# Shaping a minibinder against the flagellar chaperone FliS

The starting design was an 87-residue minibinder with four helices, set against the flagellar secretion chaperone FliS from Bacillales. All structures here were computed, and every verdict on binding came from assessing those predicted interfaces rather than from measurement.

Target: MTTNPYQKYQQTSINTATPAELTMMLYNGCLKFISIAKQAMEQGEVAKRNENMQKAQNIIQEFMVTLNQEVEISSDLLRIYDYVLRTLVDANTRNDLTALKEAESMIMDLRNTWKEMMLAQKKPQMVSSEQS

Starting binder: MSDDELEDLLDRNLGNLSDEEIEAALERHKAHRREIEAMPPEEREKAMAGSAFGQPAASPGSPFSPDNPERMAILLRLLAKFGLRDV

The two are predicted to dock like this:
């Protein structure tokens, strides 16, 4: 494992992120990988498309295994994530930009919903110390 | 700080990560999940406190708490948008 001082410093910041902040980081990361994959798809760069689509899928898979099956609404969330995952796989297999944009749109909706829930009653922890 | 400024800070701080930082965040998320999975079942259920997303609910009113009606309404709007009632 290579130890870059700046990389270690950045990882320390991520290690202090709350679970809610980590989830936002992962939604945004997933969207970044999809954006890169869309460009690669349009440019015919198959290896780059596949690499970034796999990274996006890895994030969705993590969200799926994290869901709490003891909560009734989680089955609906699982259906959403399952559809998104299948759509990403299908879009990559068929080189289907329309399917990829559909998956992207659903992930954006999930990300914006998460942000809305974070903002609804409490301010994010990362700004609390500066407000005093 | 206004709500707009807070929202923008969240977007900038949480939305502008390098590929390496995203992978680190994923590994941190997995590690947190594994810590919860290693708990005895009663402790795990208590830590989760009914959160649908599998994140710890610290107290009533937490963004992850199922007893937060505002957040439940937000989530239900998402499900309605996707048409998930009998899918």
């Amino acid at each position: 494992m290579t130890t870059n001082p700046y990389q270690k410093y950045q990882q320390t910041s991520i290690n202090t992120a709350t679970p809610a902040e980590l989830t936002m980081m992962l939604y945004n990361g997933c969207l970044k990988f999809i954006s890169i994959a869309k460009q690669a798809m349009e440019q015919g760069e198959v290896a780059k498309r596949n690499e970034n689509m796999q990274k996006a899928q890895n994030i969705i898979q993590e969200f799926m295994v994290t869901l709490n099956q003891e909560v009734e609404i989680s089955s609906d969330l699982l259906r959403i994530y399952d559809y998104v995952l299948r759509t990403l796989v299908d879009a990559n297999t068929r080189n289907d930009l329309t399917a990829l944009k559909e998956a992207e749109s659903m992930i954006m909706d999930l990300r914006n919903t998460w942000k809305e829930m974070m903002l609804a009653q409490k301010k994010p922890q990362m700004v609390s110390s500066e407000q005093s | 700080m206004s709500d707009d400024e807070l929202e923008d800070l969240l977007d900038r701080n949480l939305g502008n990560l390098s590929d390496e930082e995203i992978e680190a965040a994923l590994e941190r998320h997995k590690a947190h999940r594994r810590e919860i999975e290693a708990m005895p079942p009663e402790e795990r259920e208590k830590a989760m406190a009914g959160s649908a997303f599998g994140q710890p609910a610290a107290s009533p009113g937490s963004p992850f708490s199922p007893d937060n009606p505002e957040r439940m309404a937000i989530l239900l709007r998402l499900l309605a948008k996707f048409g998930l009632r009998d899918v």

The binder's helix 1 lay along target Met24, Met25 and Leu119, while helix 2 crossed target Leu26, Phe33 and Glu62. A long loop after helix 3 brought binder Phe53 and Phe64 against target Trp114, and helix 4 covered target Ile73, Ile80 and Met117. Each step was made on the baseline, the best design up to that point.

## The chain ends, helix 2 and the long loop

Step 1 was Leu6→Tyr/Asp19→Pro/Gln55→Met. Binder Leu6 had touched target Leu119, Asp19 had met target Lys32 and Phe33, and Gln55 had rested on target Pro19. Swapped into the baseline, these substitutions did not appreciably alter predicted binding. Tyr6 additionally reached target Lys122 and Met55 reached target Trp114, while Pro19 gave up the salt bridge to target Lys32. Gains and losses may have cancelled, or each may have been minor.

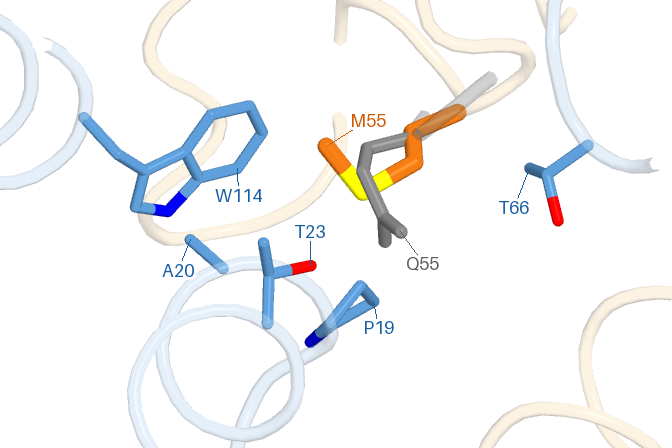
Gln55→Met beside target Pro19, Thr66 and Trp114, with the old side chain gray, the new one orange and target residues blue. These views use one predicted model apiece and draw its polar contacts as dashes; the description keeps to bonds found in a majority of the models.

Step 2, Val87→Leu, changed the binder's C-terminal residue, which had no consistent contact with FliS. The variant's predicted binding paralleled the baseline's. Leu87 only grazed target Arg79, probably burying too little surface to matter.

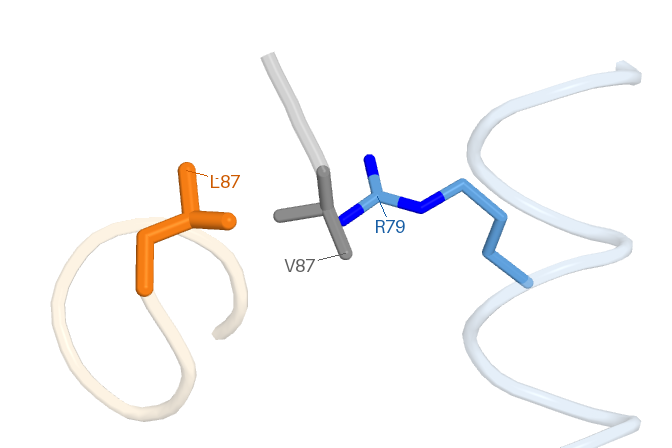
Val87→Leu near target Arg79, with the old binder overlaid on the new pose.

Step 3 tried Asp19→Pro alone, removing the carboxylate that paired with target Lys32 at the start of helix 2. Predicted affinity was essentially maintained. Pro19 brushed target Lys32 and Phe33, and binder Ile22 now reached that lysine. Proline is usually comfortable at the start of a helix, and the salt bridge seemed dispensable.

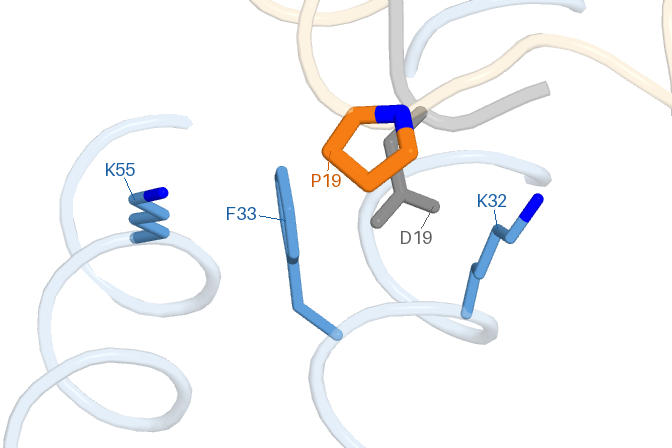
Asp19→Pro beside target Lys32, Phe33 and Lys55.

Step 4 was His29→Phe/Gly50→Thr/Glu70→Phe. In helix 2, His29 had sat against target Leu26 and Thr66 and hydrogen-bonded to target Glu62. Binder Gly50 had skimmed target Asn68 and Val71, and Glu70 had touched target Ala120. The binder with these substitutions was predicted to underperform the baseline.

Phe29 added contacts with target Leu22 and Phe63 but could not supply the hydrogen bond. Thr50 and Phe70 found no lasting partners, the pose shifted, and binder Ser51 lost its backbone hydrogen bond to target Asn68. Losing those polar anchors may have outweighed the extra packing, though no single substitution could be blamed.

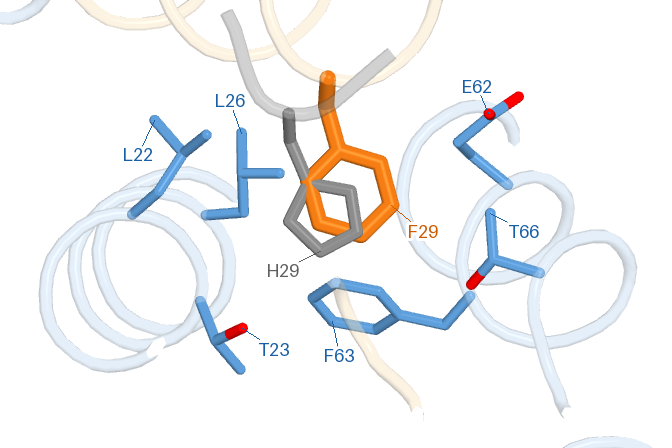
His29→Phe among target Leu22, Leu26, Glu62, Phe63 and Thr66.

Step 5 isolated Leu6→Tyr, where helix 1 leaned on target Leu119. The variant was predicted to bind about as strongly as the baseline. The ring kept the same partner, so its extra size apparently bought little.

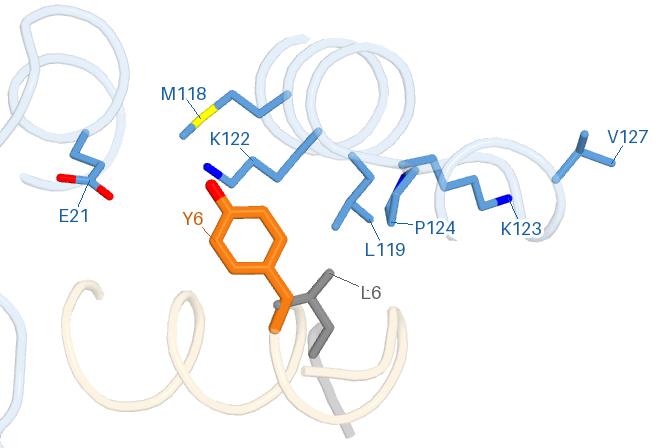
Leu6→Tyr near target Met118, Leu119 and Lys122.

Step 6, Leu6→Val/Glu23→Asp/Ala24→Gly, shortened that leucine and two helix 2 residues. Binder Glu23 had lightly touched target Phe33 and Lys55, and Ala24 target Gln11 and Ile14. In the model, these substitutions left binding about unchanged. Val6 scarcely reached target Leu119, Asp23 lost contact, and Gly24 just skimmed target Ile14. All three positions seemed peripheral.

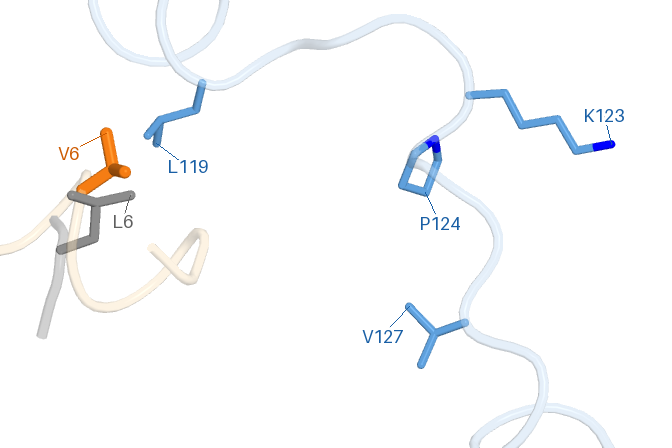
Leu6→Val near target Leu119 and Lys123.

Step 7, Leu84→Lys, replaced a tail residue that had lain against target Arg79 and Ile80. Computed binding was on a par with the baseline's. Lys84 made no persistent contact, suggesting that the leucine's packing had contributed little. The starting design remained the baseline.

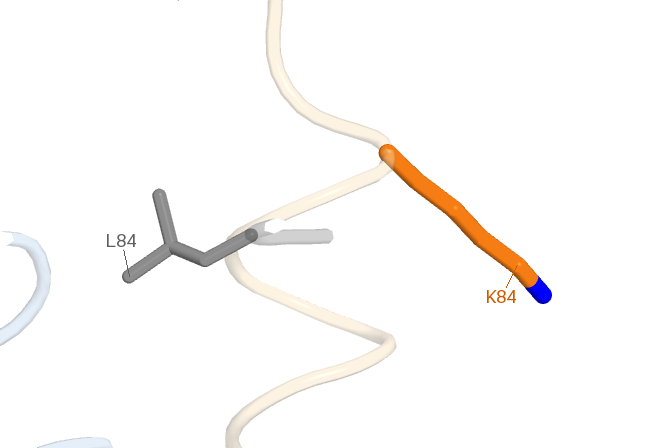
Leu84→Lys with the old binder overlaid on the new pose and no target residue close enough to draw.

## Helices 1 and 2 and the loop contacts

Step 8 was Asn13→Ile/Gln55→Met/Pro66→Val. Neither Asn13 in helix 1 nor Pro66 in the loop had engaged FliS consistently, while binder Gln55 had touched target Pro19. Predicted affinity improved, and all three substitutions entered the baseline.

Ile13 settled against target Gln10, Met55 bridged target Pro19 and Thr66, and Val66 lightly met target Val71 and Met117. Extending nonpolar contact around the interface plausibly helped. The credit could not be divided, however, and Met55 had brought no net gain alongside different substitutions in step 1.

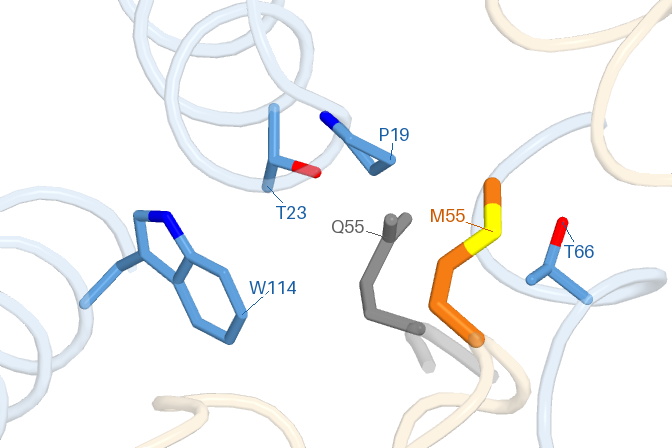
Gln55→Met near target Pro19, Thr23, Thr66 and Trp114.

Step 9 was Leu14→Val/Glu70→Lys/Arg71→Gln. Binder Leu14 had covered target Glu21 and Met25, while in helix 4 Glu70 had touched target Ala120 and Arg71 target Met117. This binder was predicted to match the baseline. Val14 stayed against target Met25 and also met Met24, Lys70 kept its predecessor's partner, and Gln71 hydrogen-bonded to target Gln121 and the Met117 backbone. The replacements seemed to do comparable jobs, regardless of charge.

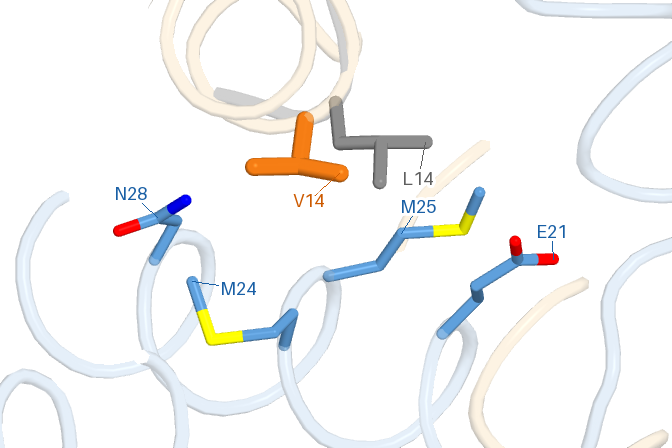
Leu14→Val beside target Glu21, Met24, Met25 and Asn28.

Step 10, Arg28→Gln, changed a helix 2 residue that had hydrogen-bonded to the backbone of target Ile14 and Ala17 and lain against target Ile14, Asn15 and Leu22. The variant was expected to bind about as strongly as the baseline. Gln28 retained only the contact with target Leu22. The contacts did not explain why so much could be lost so cheaply.

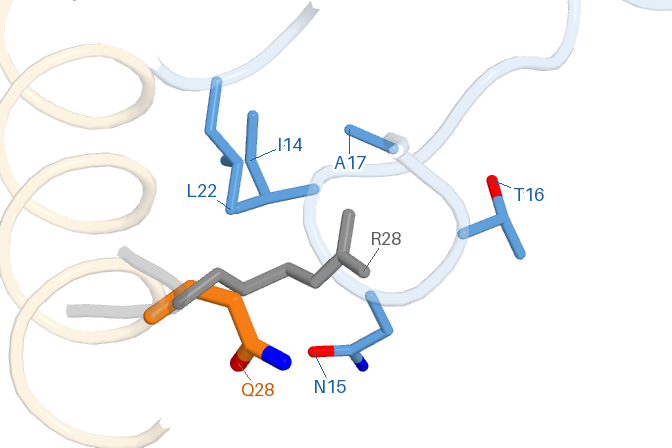
Arg28→Gln near target Ile14, Asn15, Ala17 and Leu22.

Step 11 was Glu7→Lys/Asp19→Tyr/Glu21→Asp. Binder Glu7 had touched target Leu119, Asp19 had paired with target Lys32 and Lys55, and binder Glu21 had rested on target Ile14. Placed in the baseline, the substitutions made little difference to predicted binding. Lys7 disengaged and Asp21 kept its partner. Tyr19 spread over target Phe33, Ile36 and Lys55 and hydrogen-bonded to target Asn52, perhaps offsetting the lost salt bridges.

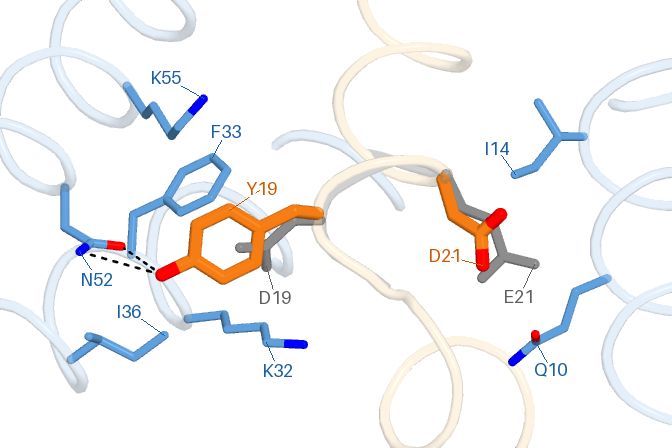
Asp19→Tyr/Glu21→Asp near target Ile14, Lys32, Phe33, Ile36, Asn52 and Lys55.

Step 12, Glu7→Gln/Glu21→Asn/Arg28→Phe, neutralized the glutamates beside target Leu119 and Ile14 and the arginine that bonded to the target backbone. Modelled binding paralleled the baseline's. Gln7 lost contact, Asn21 stayed on target Ile14, and Phe28 covered target Ile14, Asn15 and Leu22 without hydrogen bonds. These charges appeared optional.

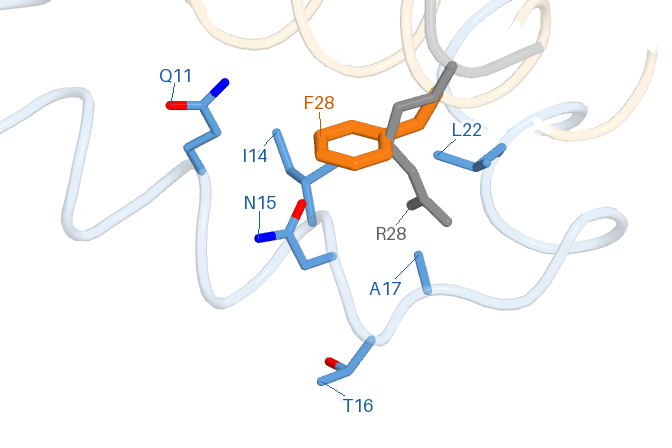
Arg28→Phe beside target Ile14, Asn15, Ala17 and Leu22.

Step 13 was Glu21→Met/Ile22→Pro/Phe82→Leu. Binder Glu21 had touched target Ile14, Ile22 had nestled against target Gly29 and Phe33, and Phe82 in helix 4 had covered target Ile80, Met106 and Asp109. Predicted affinity worsened.

Met21 added target Gln10, Pro22 kept the isoleucine's partners, and Leu82 no longer reached target Asp109. Since position 21 had accepted other residues, the likelier causes were a proline disturbing helix 2 or a smaller side chain underfilling the site at position 82.

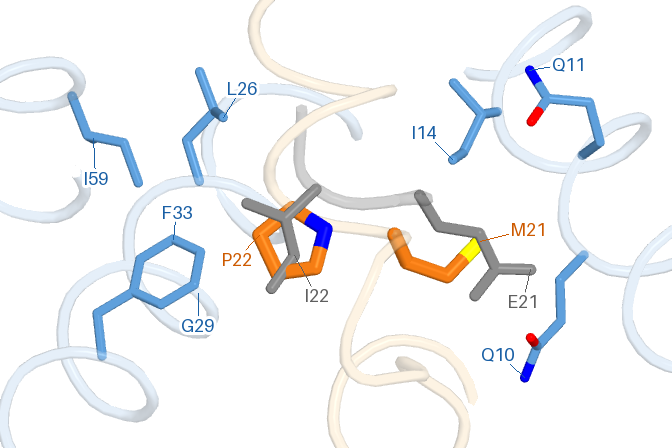
Ile22→Pro/Glu21→Met near target Gln10, Ile14, Gly29 and Phe33.

Step 14 was Leu14→Trp/Ile22→Ala/Ala52→Glu. Binder Leu14 had lain on target Glu21 and Met25, and Ile22 on target Gly29 and Phe33. In the loop, Ala52 had used its backbone to hydrogen-bond with target Asn68 and Ser74. The resulting binder fell short of the baseline in predicted binding.

Trp14 additionally reached target Met24 and Met118, but Ala22 no longer met target Gly29, and Glu52 traded its backbone bonds for contact with target Gln121. Thinner packing under helix 2 and a displaced loop were both plausible costs, and crowding by the tryptophan could not be excluded.

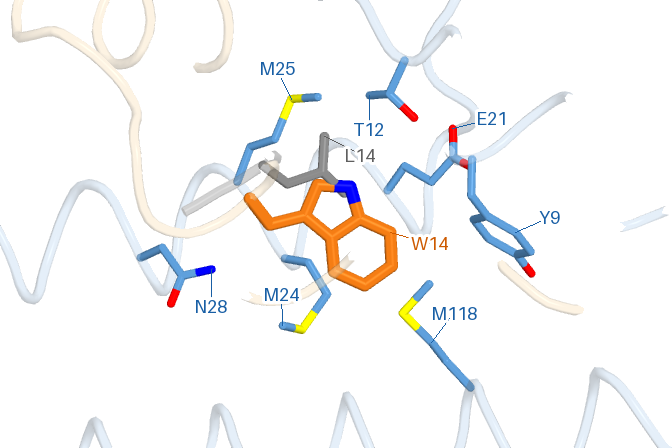
Leu14→Trp among target Glu21, Met24, Met25, Asn28 and Met118.

## Helix 4 and its neighbours

Step 15, Arg71→Gly, removed a long side chain that had lain over target Met117 near the start of helix 4. The variant was predicted to bind more strongly than the baseline, and Gly71 was carried forward.

The glycine itself hardly touched target Met117, but binder Phe64 now lay against that methionine and Pro63 reached target Ala120. Removing the arginine probably let the loop settle closer, despite some lost backbone hydrogen bonds. Glutamine, which was still fairly long, had given no net gain in step 9, consistent with a need for space.

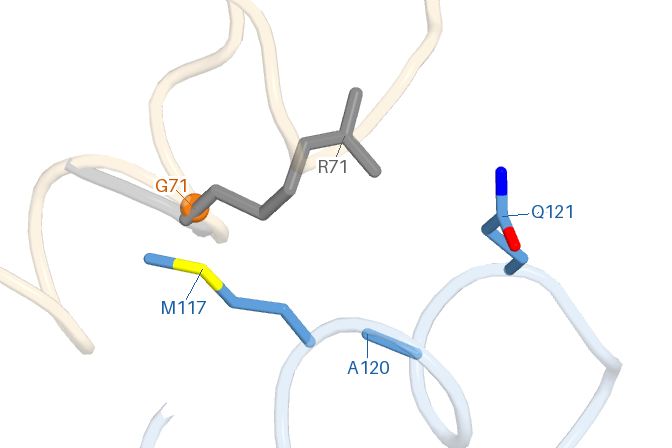
Arg71→Gly near target Met117, Ala120 and Gln121.

Step 16 revisited Asp19→Pro on this baseline, where the aspartate paired with target Lys32 and Lys55 and touched target Phe33. The substitution did not noticeably alter computed binding. Pro19 kept the contact with target Phe33 and binder Ile22 again picked up target Lys32, reinforcing the impression that these salt bridges were replaceable.

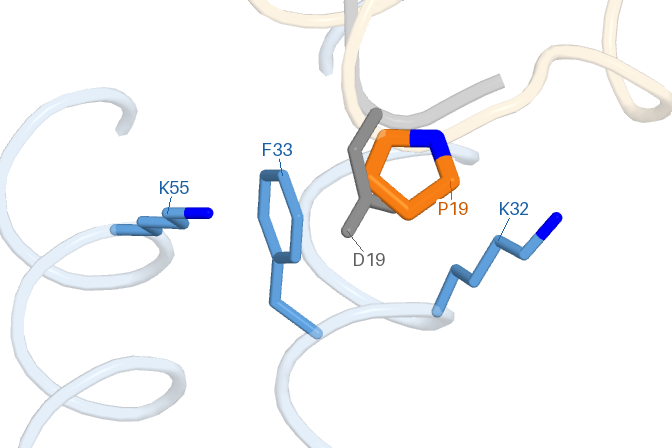
Asp19→Pro near target Lys32, Phe33 and Lys55.

Step 17 was Glu23→Gln/Phe64→Tyr/Leu79→Tyr. Binder Glu23 had only grazed target Phe33 and Lys55. Phe64 had been surrounded by target Ala20, Trp114, Met117, Met118 and Gln121, and Leu79 in helix 4 had rested on target Ile73 and Asp76. The variant's predicted binding fell far below the baseline's.

Gln23 made no lasting contact, and Tyr64 kept only target Trp114 and Met117. Tyr79 hydrogen-bonded to target Asp76 but left Ile73. A hydroxyl is costly to bury without a partner, so Tyr64 may have fitted its largely nonpolar pocket poorly. Lost hydrophobic contact at position 79 may equally have contributed.

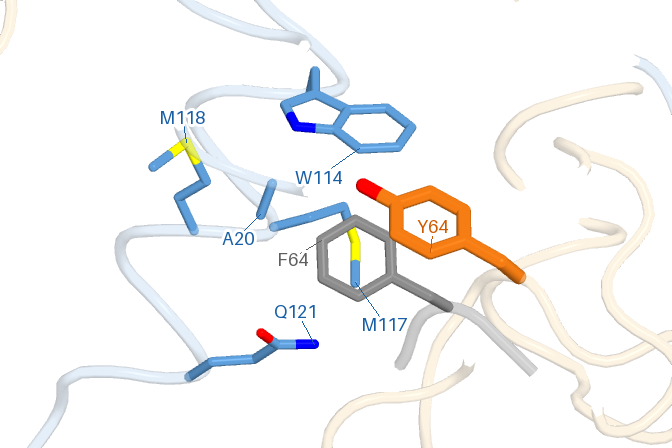
Phe64→Tyr among target Ala20, Trp114, Met117, Met118 and Gln121.

Step 18 was Met1→Ala/Ala24→Glu/Leu79→Glu. Binder Met1 had no regular partner, Ala24 had skimmed target Ile14, and Leu79 had covered target Ile73 and Asp76. Predicted affinity dropped sharply.

Ala1 remained uninvolved and Glu24 leaned on target Ile14. Glu79 formed a salt bridge with target Arg79, but it left target Ile73 and brought negative charge close to target Asp76. Both replacements of Leu79 had thus lost the isoleucine contact, making this position a strong suspect, although neither was tested alone.

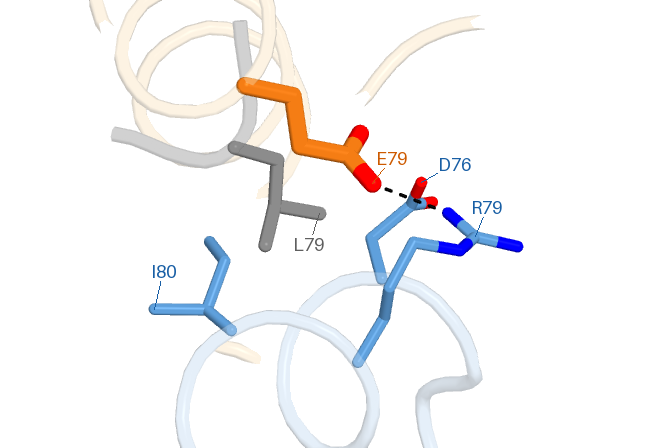
Leu79→Glu near target Asp76, Arg79 and Ile80, with the old binder overlaid on the new pose.

Step 19, Asp86→Asn, neutralized a tail residue with no stable contact to FliS. The binder was predicted to match the baseline. Asn86 also stayed clear of the target, so its charge probably mattered little.

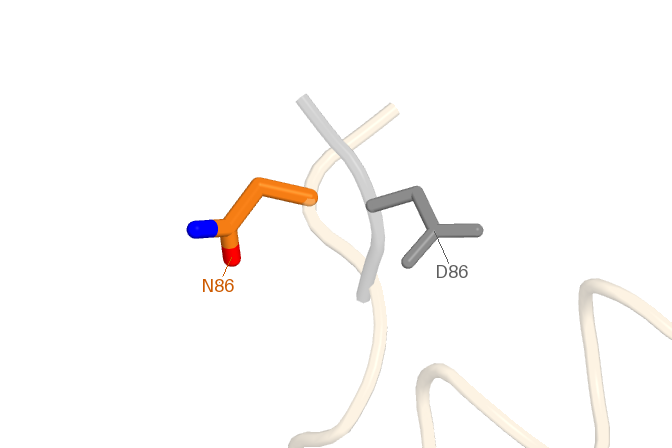
Asp86→Asn with the old binder overlaid on the new pose and no target residue near enough to draw.

## What FliS wants from a binder

The best design was the one from step 15, carrying Asn13→Ile/Gln55→Met/Pro66→Val/Arg71→Gly. It was predicted to bind far better than the start, with a confidently modelled interface.

Final binder: MSDDELEDLLDRILGNLSDEEIEAALERHKAHRREIEAMPPEEREKAMAGSAFGMPAASPGSPFSVDNPEGMAILLRLLAKFGLRDV

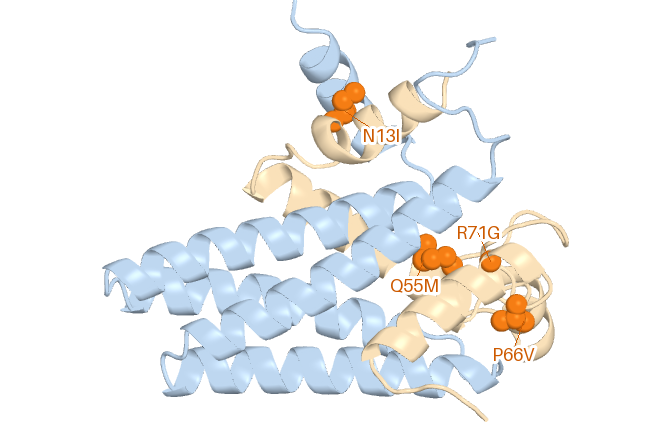
The whole final complex, with the target pale blue, the binder pale orange and the side chains that differ from the start as orange spheres.

The predictions favored well-fitted nonpolar side chains: binder Phe64 beside target Trp114 and Met117, Leu79 on target Ile73, Ile22 against target Gly29 and Phe33, and Phe82 over target Ile80 and Met106. They also favored keeping binder His29 bonded to target Glu62 and the backbone around binder Ala52 anchored to target Asn68. These preferences were inferred from combined substitutions, as was the benefit of Ile13, Met55 and Val66. The one isolated gain came from glycine at position 71, which apparently made room for the loop over target Met117.

Binder positions 6, 19 and 28 and the tail tolerated variety, and several salt bridges could go with little predicted cost. The models argued against polar or charged replacements at positions 64 and 79, shrinking positions 22 and 82, and disturbing the loop's backbone bonds. A new hydrogen bond or salt bridge was no assurance of better predicted binding when it came at the expense of snug hydrophobic contact.